# Side-chain swaps in a minibinder against a thioredoxin domain-containing protein

A tryptophan, set just ahead of a Cys-Pro-Thr-Cys motif, is the most distinctive residue of the site considered here. The target is a thioredoxin domain-containing protein, and the binder is a helical minibinder of 63 residues.

Target sequence: MNRIRFVKHIVGAALLAASAATFAGEVPFTQASFDQTVSSGRPAVVYLHASWCPTCRVQKPIVDRLSADPKLKQVTIFIADYDAEAKLKRELKVTQQSTFVVFKDGHEVARSTGQTQEATIRAVFEQAL

Starting binder sequence: SPLSREDRRYFRSLLREYYQYARQLAAAERSGGDPEEIEQLRQMIRLYREAYERRFARALRQQ

All structures and binding outcomes below are computed, and none is measured. Each variant is made from the best design so far, called the template, and is compared with it. Swaps always refer to binder residues.

## 1. Variant Y48->H

Y48 lies in binder helix 2 and has no assignable contacts, because the starting design cannot be placed reliably on the target. With Y48->H, predicted affinity is far higher. H48 rests against target P54 and hydrogen-bonds to target T55. The smaller ring probably fits beside the proline while bringing a nitrogen within reach of the threonine. This variant becomes the template.

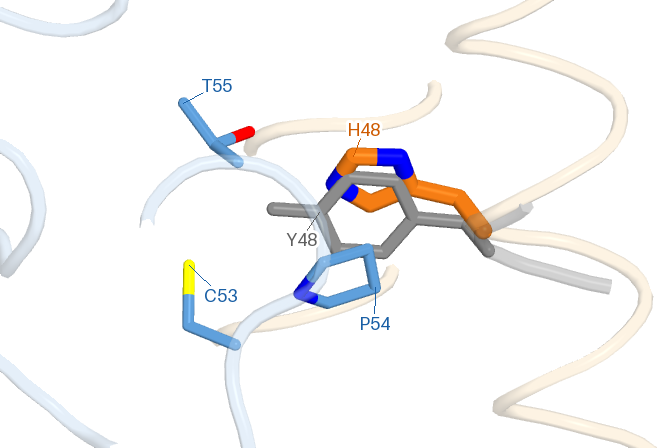
Y48->H near target C53, P54 and T55, with the old side chain in gray, the new one in orange and target residues in blue. Each close-up shows one of several predicted models, with close polar atoms joined by dashes; the text counts only contacts that most of the models share.

## 2. Variant L47->M

L47->M replaces a helix 2 leucine that only grazes target P54 and V58. Predicted affinity is essentially unchanged. Methionine lies more fully against both residues, but the cost of ordering its flexible chain may cancel the benefit. The template keeps L47.

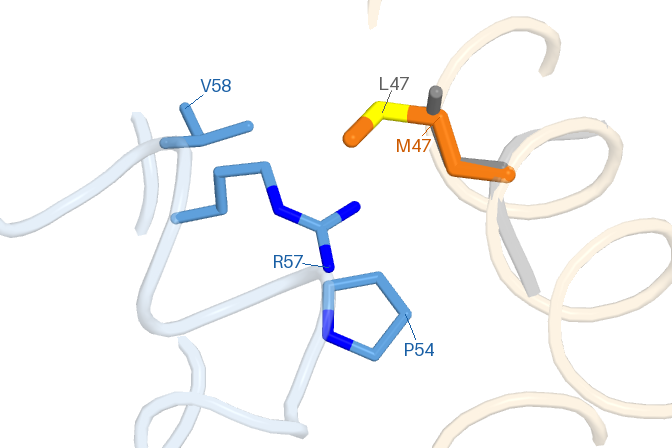
L47->M beside target P54, R57 and V58.

## 3. Variant S13->H

In helix 1, S13 sits against target W52. The S13->H variant is predicted to bind worse. Histidine keeps the tryptophan contact and also reaches target Y82, so touching more of the target is no guarantee of improvement. A rigid ring may be awkward in this space, and serine stays.

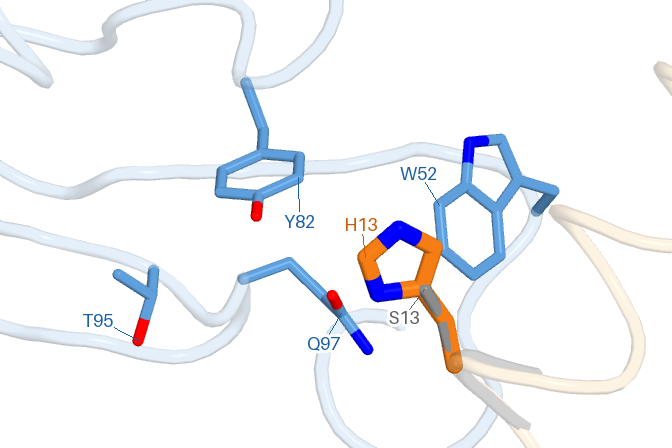
S13->H with target W52, Y82, T95 and Q97.

## 4. Variant R16->Y

R16, in helix 1, hydrogen-bonds to the backbone of target T95 and lies along target Q96. R16->Y brings a large predicted loss. Tyrosine only brushes Q96, the backbone bond disappears, and binder Q20 loses its own hydrogen bond to Q96. In this pose, the long, flexible arginine seems to secure the target loop in a way that a stiff ring cannot. The swap is dropped.

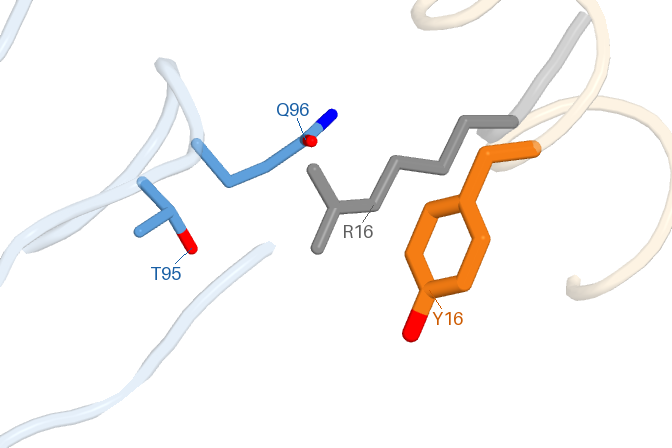
R16->Y next to target T95 and Q96.

## 5. Variant L47->I

L47->I moves the branch point of the helix 2 side chain that skims target P54 and V58. The variant is predicted to bind about as well as the template. Isoleucine touches the same residues just as lightly, and a new hydrogen bond from binder S13 to target Q97 brings no evident advantage. Position 47 appears tolerant of similarly sized hydrophobic residues, and leucine remains.

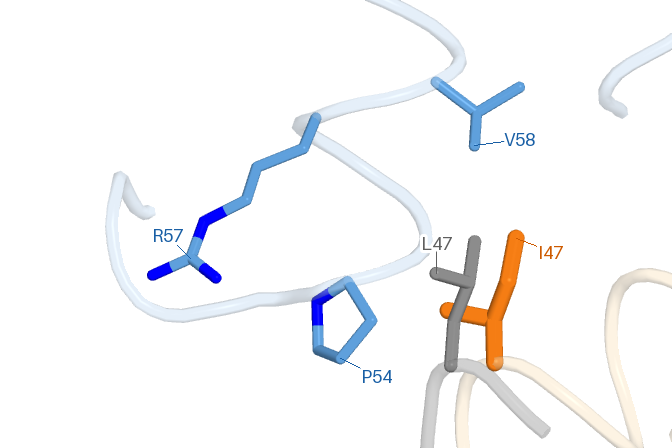
L47->I beside target P54, R57 and V58.

## 6. Variant L14->I

L14 of helix 1 contacts target P54. Predicted affinity is higher after L14->I. Isoleucine retains the proline contact and also meets target W52. Branching closer to the backbone probably puts its nonpolar bulk where both rings can reach it. I14 joins H48 in the template.

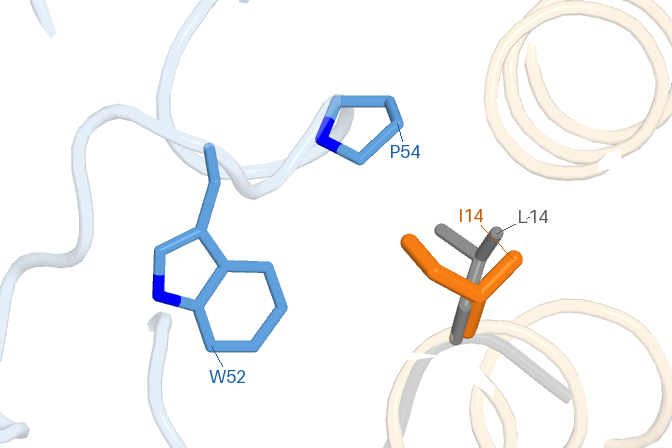
L14->I with target W52 and P54.

## 7. Variant H48->G

H48->G removes the helix 2 side chain that leans on target P54 and hydrogen-bonds to target T55. Predicted affinity is far lower, and the binder no longer has a dependable placement. Glycine cannot supply those side-chain interactions and may also loosen the helix. Histidine is retained.

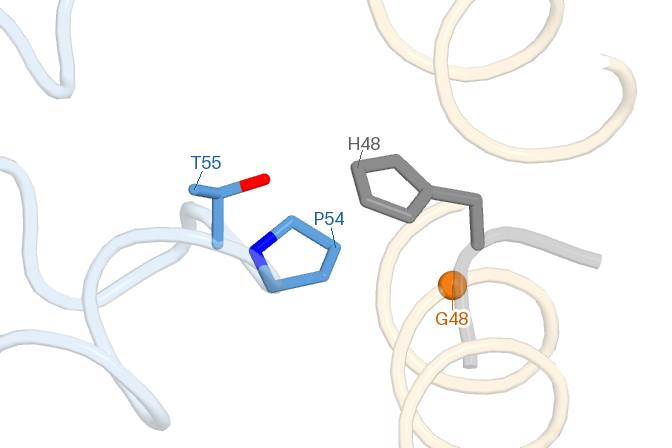
H48->G near target P54 and T55.

## 8. Variant Y21->W

From helix 1, Y21 hydrogen-bonds to target T55 and to the backbone of target G114. With Y21->W, the design is predicted to bind far worse, and its position on the target becomes uncertain. Tryptophan is larger and lacks the hydroxyl, so it probably breaks a polar bridge that nothing else in this template replaces. The template is unchanged.

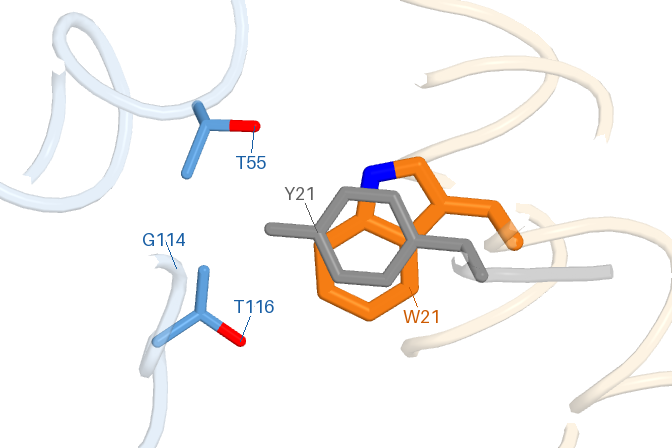
Y21->W with target T55, G114 and T116.

## 9. Variant F11->Y, S13->N, Q20->L

This variant combines F11->Y, S13->N and Q20->L in helix 1. F11 has no persistent target contact, S13 touches target W52, and Q20 hydrogen-bonds to target Q96. The result is a large predicted loss. Neither Y11 nor L20 engages the target consistently, while N13 makes only glancing contact with target W52, Y82, T95, Q96 and Q97. Losing the Q96 bond may contribute, but the effects of the swaps cannot be separated here. The set is discarded.

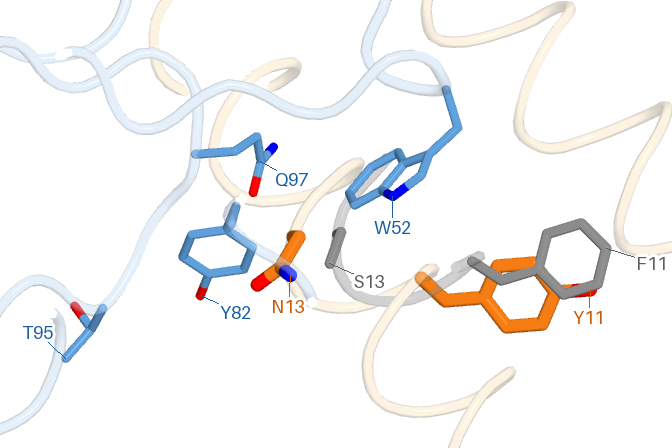
S13->N and F11->Y with target W52, Y82, T95 and Q97.

## 10. Variant A51->E

A51->E introduces a charge where a helix 2 alanine sits against target P54. Predicted affinity is lower, even though glutamate keeps that contact and forms a salt bridge with target R57. The ion pair may not repay the cost of stripping water from a carboxylate beside the proline. Alanine stays.

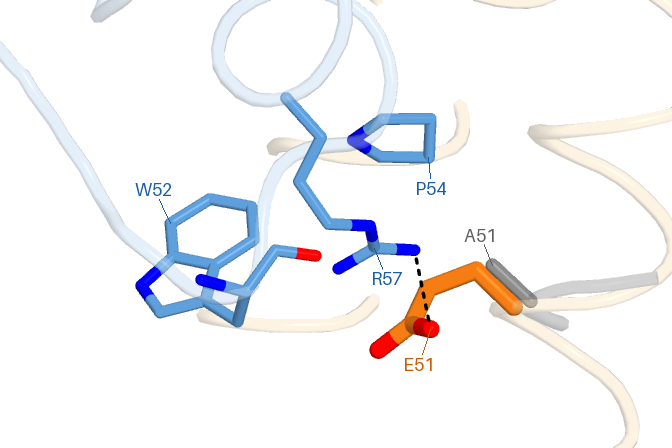
A51->E near target W52, P54 and R57.

## 11. Variant Y21->Q

Y21->Q puts an amide in place of the helix 1 tyrosine that links target T55 to the backbone of target G114. The variant is predicted to bind far worse, and no reliable complex emerges. Glutamine can form hydrogen bonds, but it probably lacks the reach and rigidity to make this bridge from position 21. The swap is not kept.

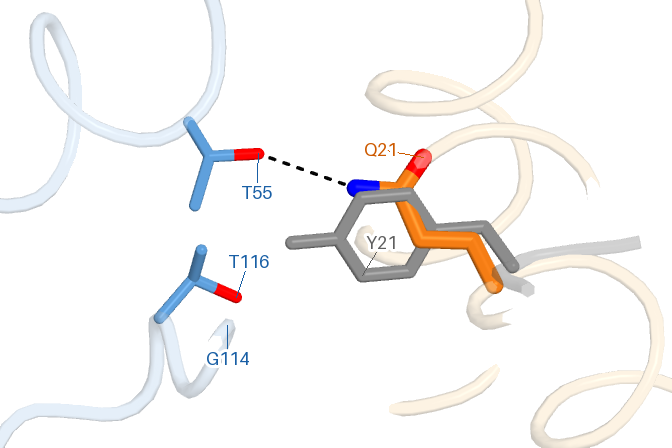
Y21->Q with target T55, G114 and T116.

## 12. Variant Q20->L, Y21->W, M44->N

Q20->L and Y21->W in helix 1 are joined by M44->N in helix 2. In the template, Q20 hydrogen-bonds to target Q96, Y21 bridges target T55 and G114, and M44 lies against target T55, V58 and T116. Together the swaps give a predicted gain, and all three are carried forward.

The binder shifts on the target. N44 now contacts target T55 and hydrogen-bonds to it and to the target G114 backbone. W21 lies against target Q96 and G114, and L20 also meets Q96. Elsewhere, binder Q40 gains packing and a backbone hydrogen bond at target G114. Binder E17 settles against target Q96 and loses a hydrogen bond to target T55, while binder R16 gives up its contacts with target T95 and Q96.

Because Y21->W alone gives a large predicted loss, its effect depends on its companions. A plausible reading is that asparagine takes over the tyrosine's bridge and frees position 21 for packing, although no variant tests M44->N alone.

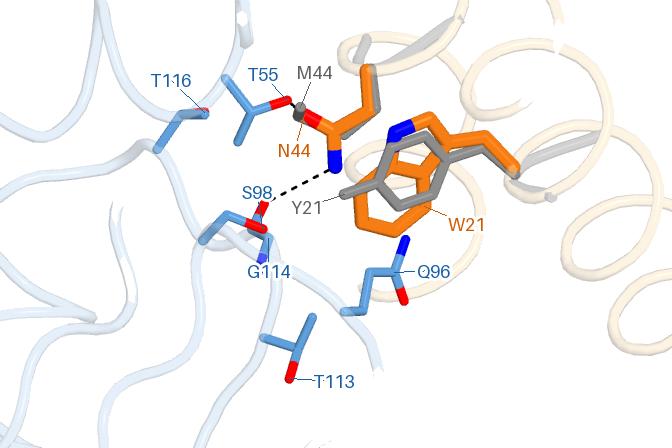
M44->N and Y21->W with target T55, Q96, S98, T113, G114 and T116, the old binder superimposed on the new pose.

## 13. Variant E17->Q

E17 of helix 1 touches target W52 and Q96 and hydrogen-bonds to target Q96 and Q97. E17->Q leaves predicted affinity about level. Glutamine contacts W52 and Q97 and keeps the Q97 bond. Binder Q43 gains a hydrogen bond to target T116, while binder W21 loses its packing against target Q96. The negative charge appears dispensable, but the template stays as it is.

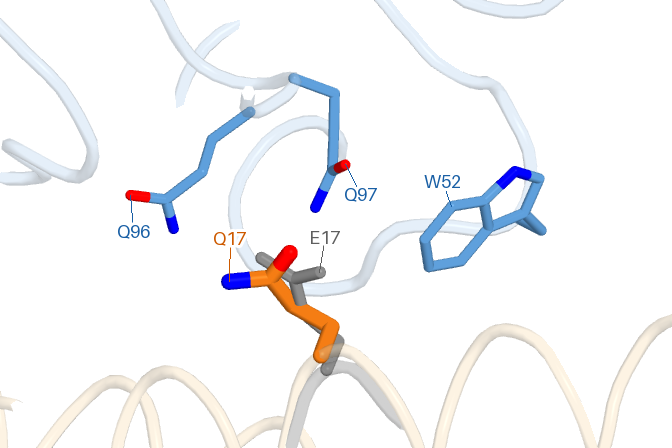
E17->Q beside target W52, Q96 and Q97.

## 14. Variant E17->D

E17->D preserves the charge but shortens the side chain that meets target W52, Q96 and Q97. There is no appreciable predicted change. Aspartate maintains the W52 contact and the hydrogen bonds to Q96 and Q97, though it no longer packs against Q96. Binder W21 now reaches target T113, and these small differences may offset each other. The swap is not adopted.

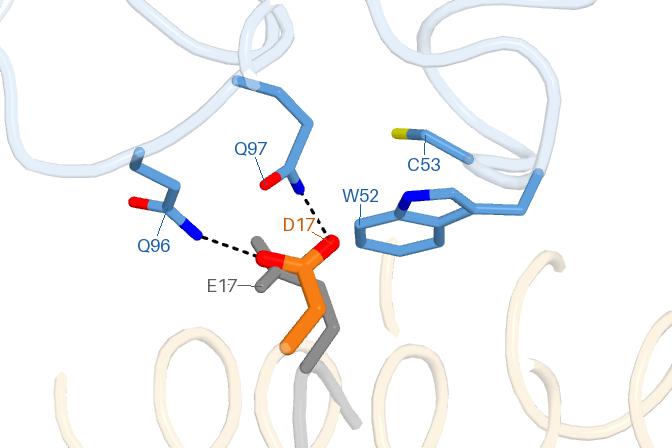
E17->D with target W52, C53, Q96 and Q97.

## 15. Variant S13->F, E17->R, H48->L

S13->F and E17->R alter helix 1, and H48->L alters helix 2. S13 and E17 both touch target W52, E17 also bonds to target Q96 and Q97, and H48 rests on target P54. Predicted affinity is far lower, and the pose is too uncertain to assign new contacts. Crowding around the tryptophan is one possible cause and loss of the histidine another, but no single swap can be blamed. None is kept.

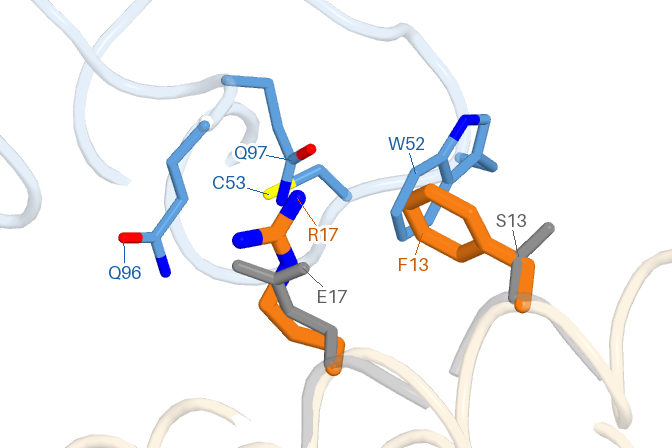
E17->R and S13->F with target W52, C53, Q96 and Q97, the variant superimposed on the template's pose.

## 16. Variant E17->S

E17->S places a small hydroxyl side chain where the helix 1 glutamate contacts target W52 and bonds to target Q96 and Q97. This variant is predicted to bind better and becomes the template. Serine keeps the W52 contact and the Q97 bond. Binder W21 gains contact with target T113, binder Q43 bonds to target T116, and binder L47 settles onto target P54, although binder I14 parts from W52. The short side chain may let both helices seat more favorably. Some of these contacts also appear with glutamine or aspartate, so they explain the outcome only in part.

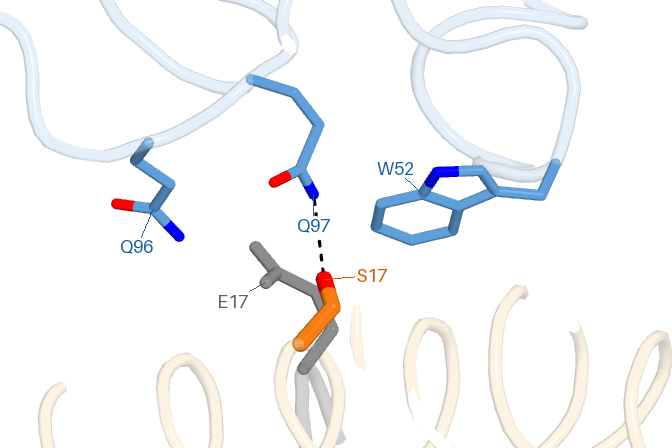
E17->S beside target W52, Q96 and Q97.

## 17. Variant S13->N

S13->N modestly enlarges the helix 1 residue lying against target W52. Predicted affinity stays about the same. Asparagine preserves that contact, and binder I14 touches W52 again. A compact polar residue seems acceptable here, which hints that S13->N is not the main problem in variant 9, though the pose has since changed. Serine is retained.

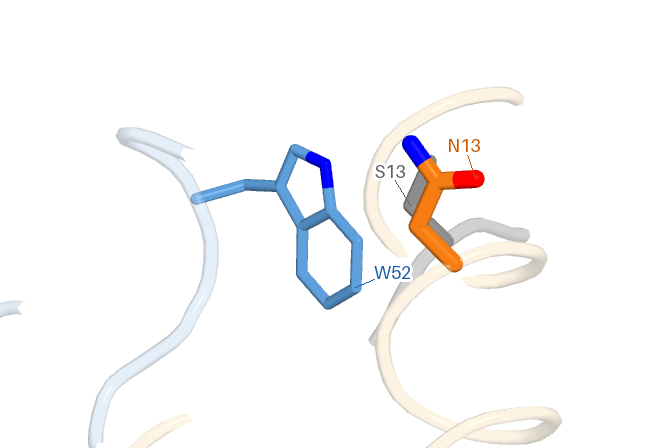
S13->N next to target W52.

## The resulting design and what the target favors

The best design is variant 16, which carries L14->I, E17->S, Q20->L, Y21->W, M44->N and Y48->H. It is predicted to bind far better than the starting design, and its interface is modelled with confidence.

Final binder sequence: SPLSREDRRYFRSILRSYYLWARQLAAAERSGGDPEEIEQLRQNIRLHREAYERRFARALRQQ

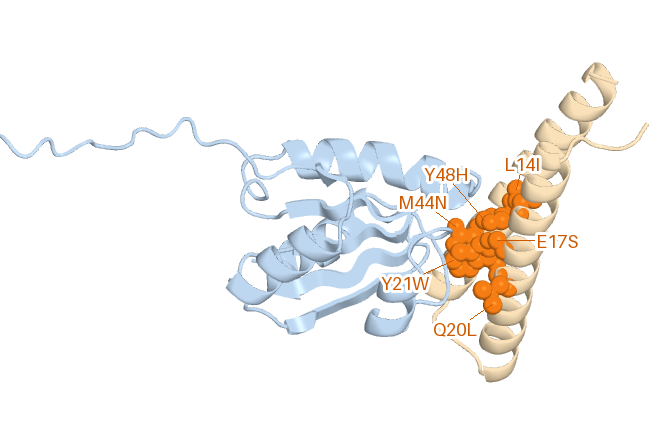
The whole final complex, with the target in pale blue, the binder in pale orange and side chains that differ from the start as orange spheres.

The predictions favor compact side chains around target W52 and P54. Binder Y10, S13 and S17 cover the tryptophan, with serine or asparagine suitable at position 13 and serine preferred at 17, where it also bonds to target Q97. Binder I14, L47, H48 and A51 surround the proline. Isoleucine is favored over leucine at 14, and histidine strongly over tyrosine or glycine at 48, whereas 47 accepts leucine, isoleucine or methionine.

They also favor a hydrogen-bonding bridge between target T55 and the target G114 backbone, supplied by binder Y21 in the earlier pose and binder N44 in the final one. Alongside it, binder L20 and W21 offer nonpolar surface to target Q96, and W21 extends to target T113 and G114. Binder glutamines, not themselves varied, add hydrogen bonds: Q24 to target Q96, Q40 to target G114 and T116, and Q43 to target T116.

The modelled outcomes argue against removing that bridge without a replacement. In the earlier pose, they also disfavor tyrosine in place of binder R16, histidine at binder position 13 and glutamate at 51, even though the last two add target contacts.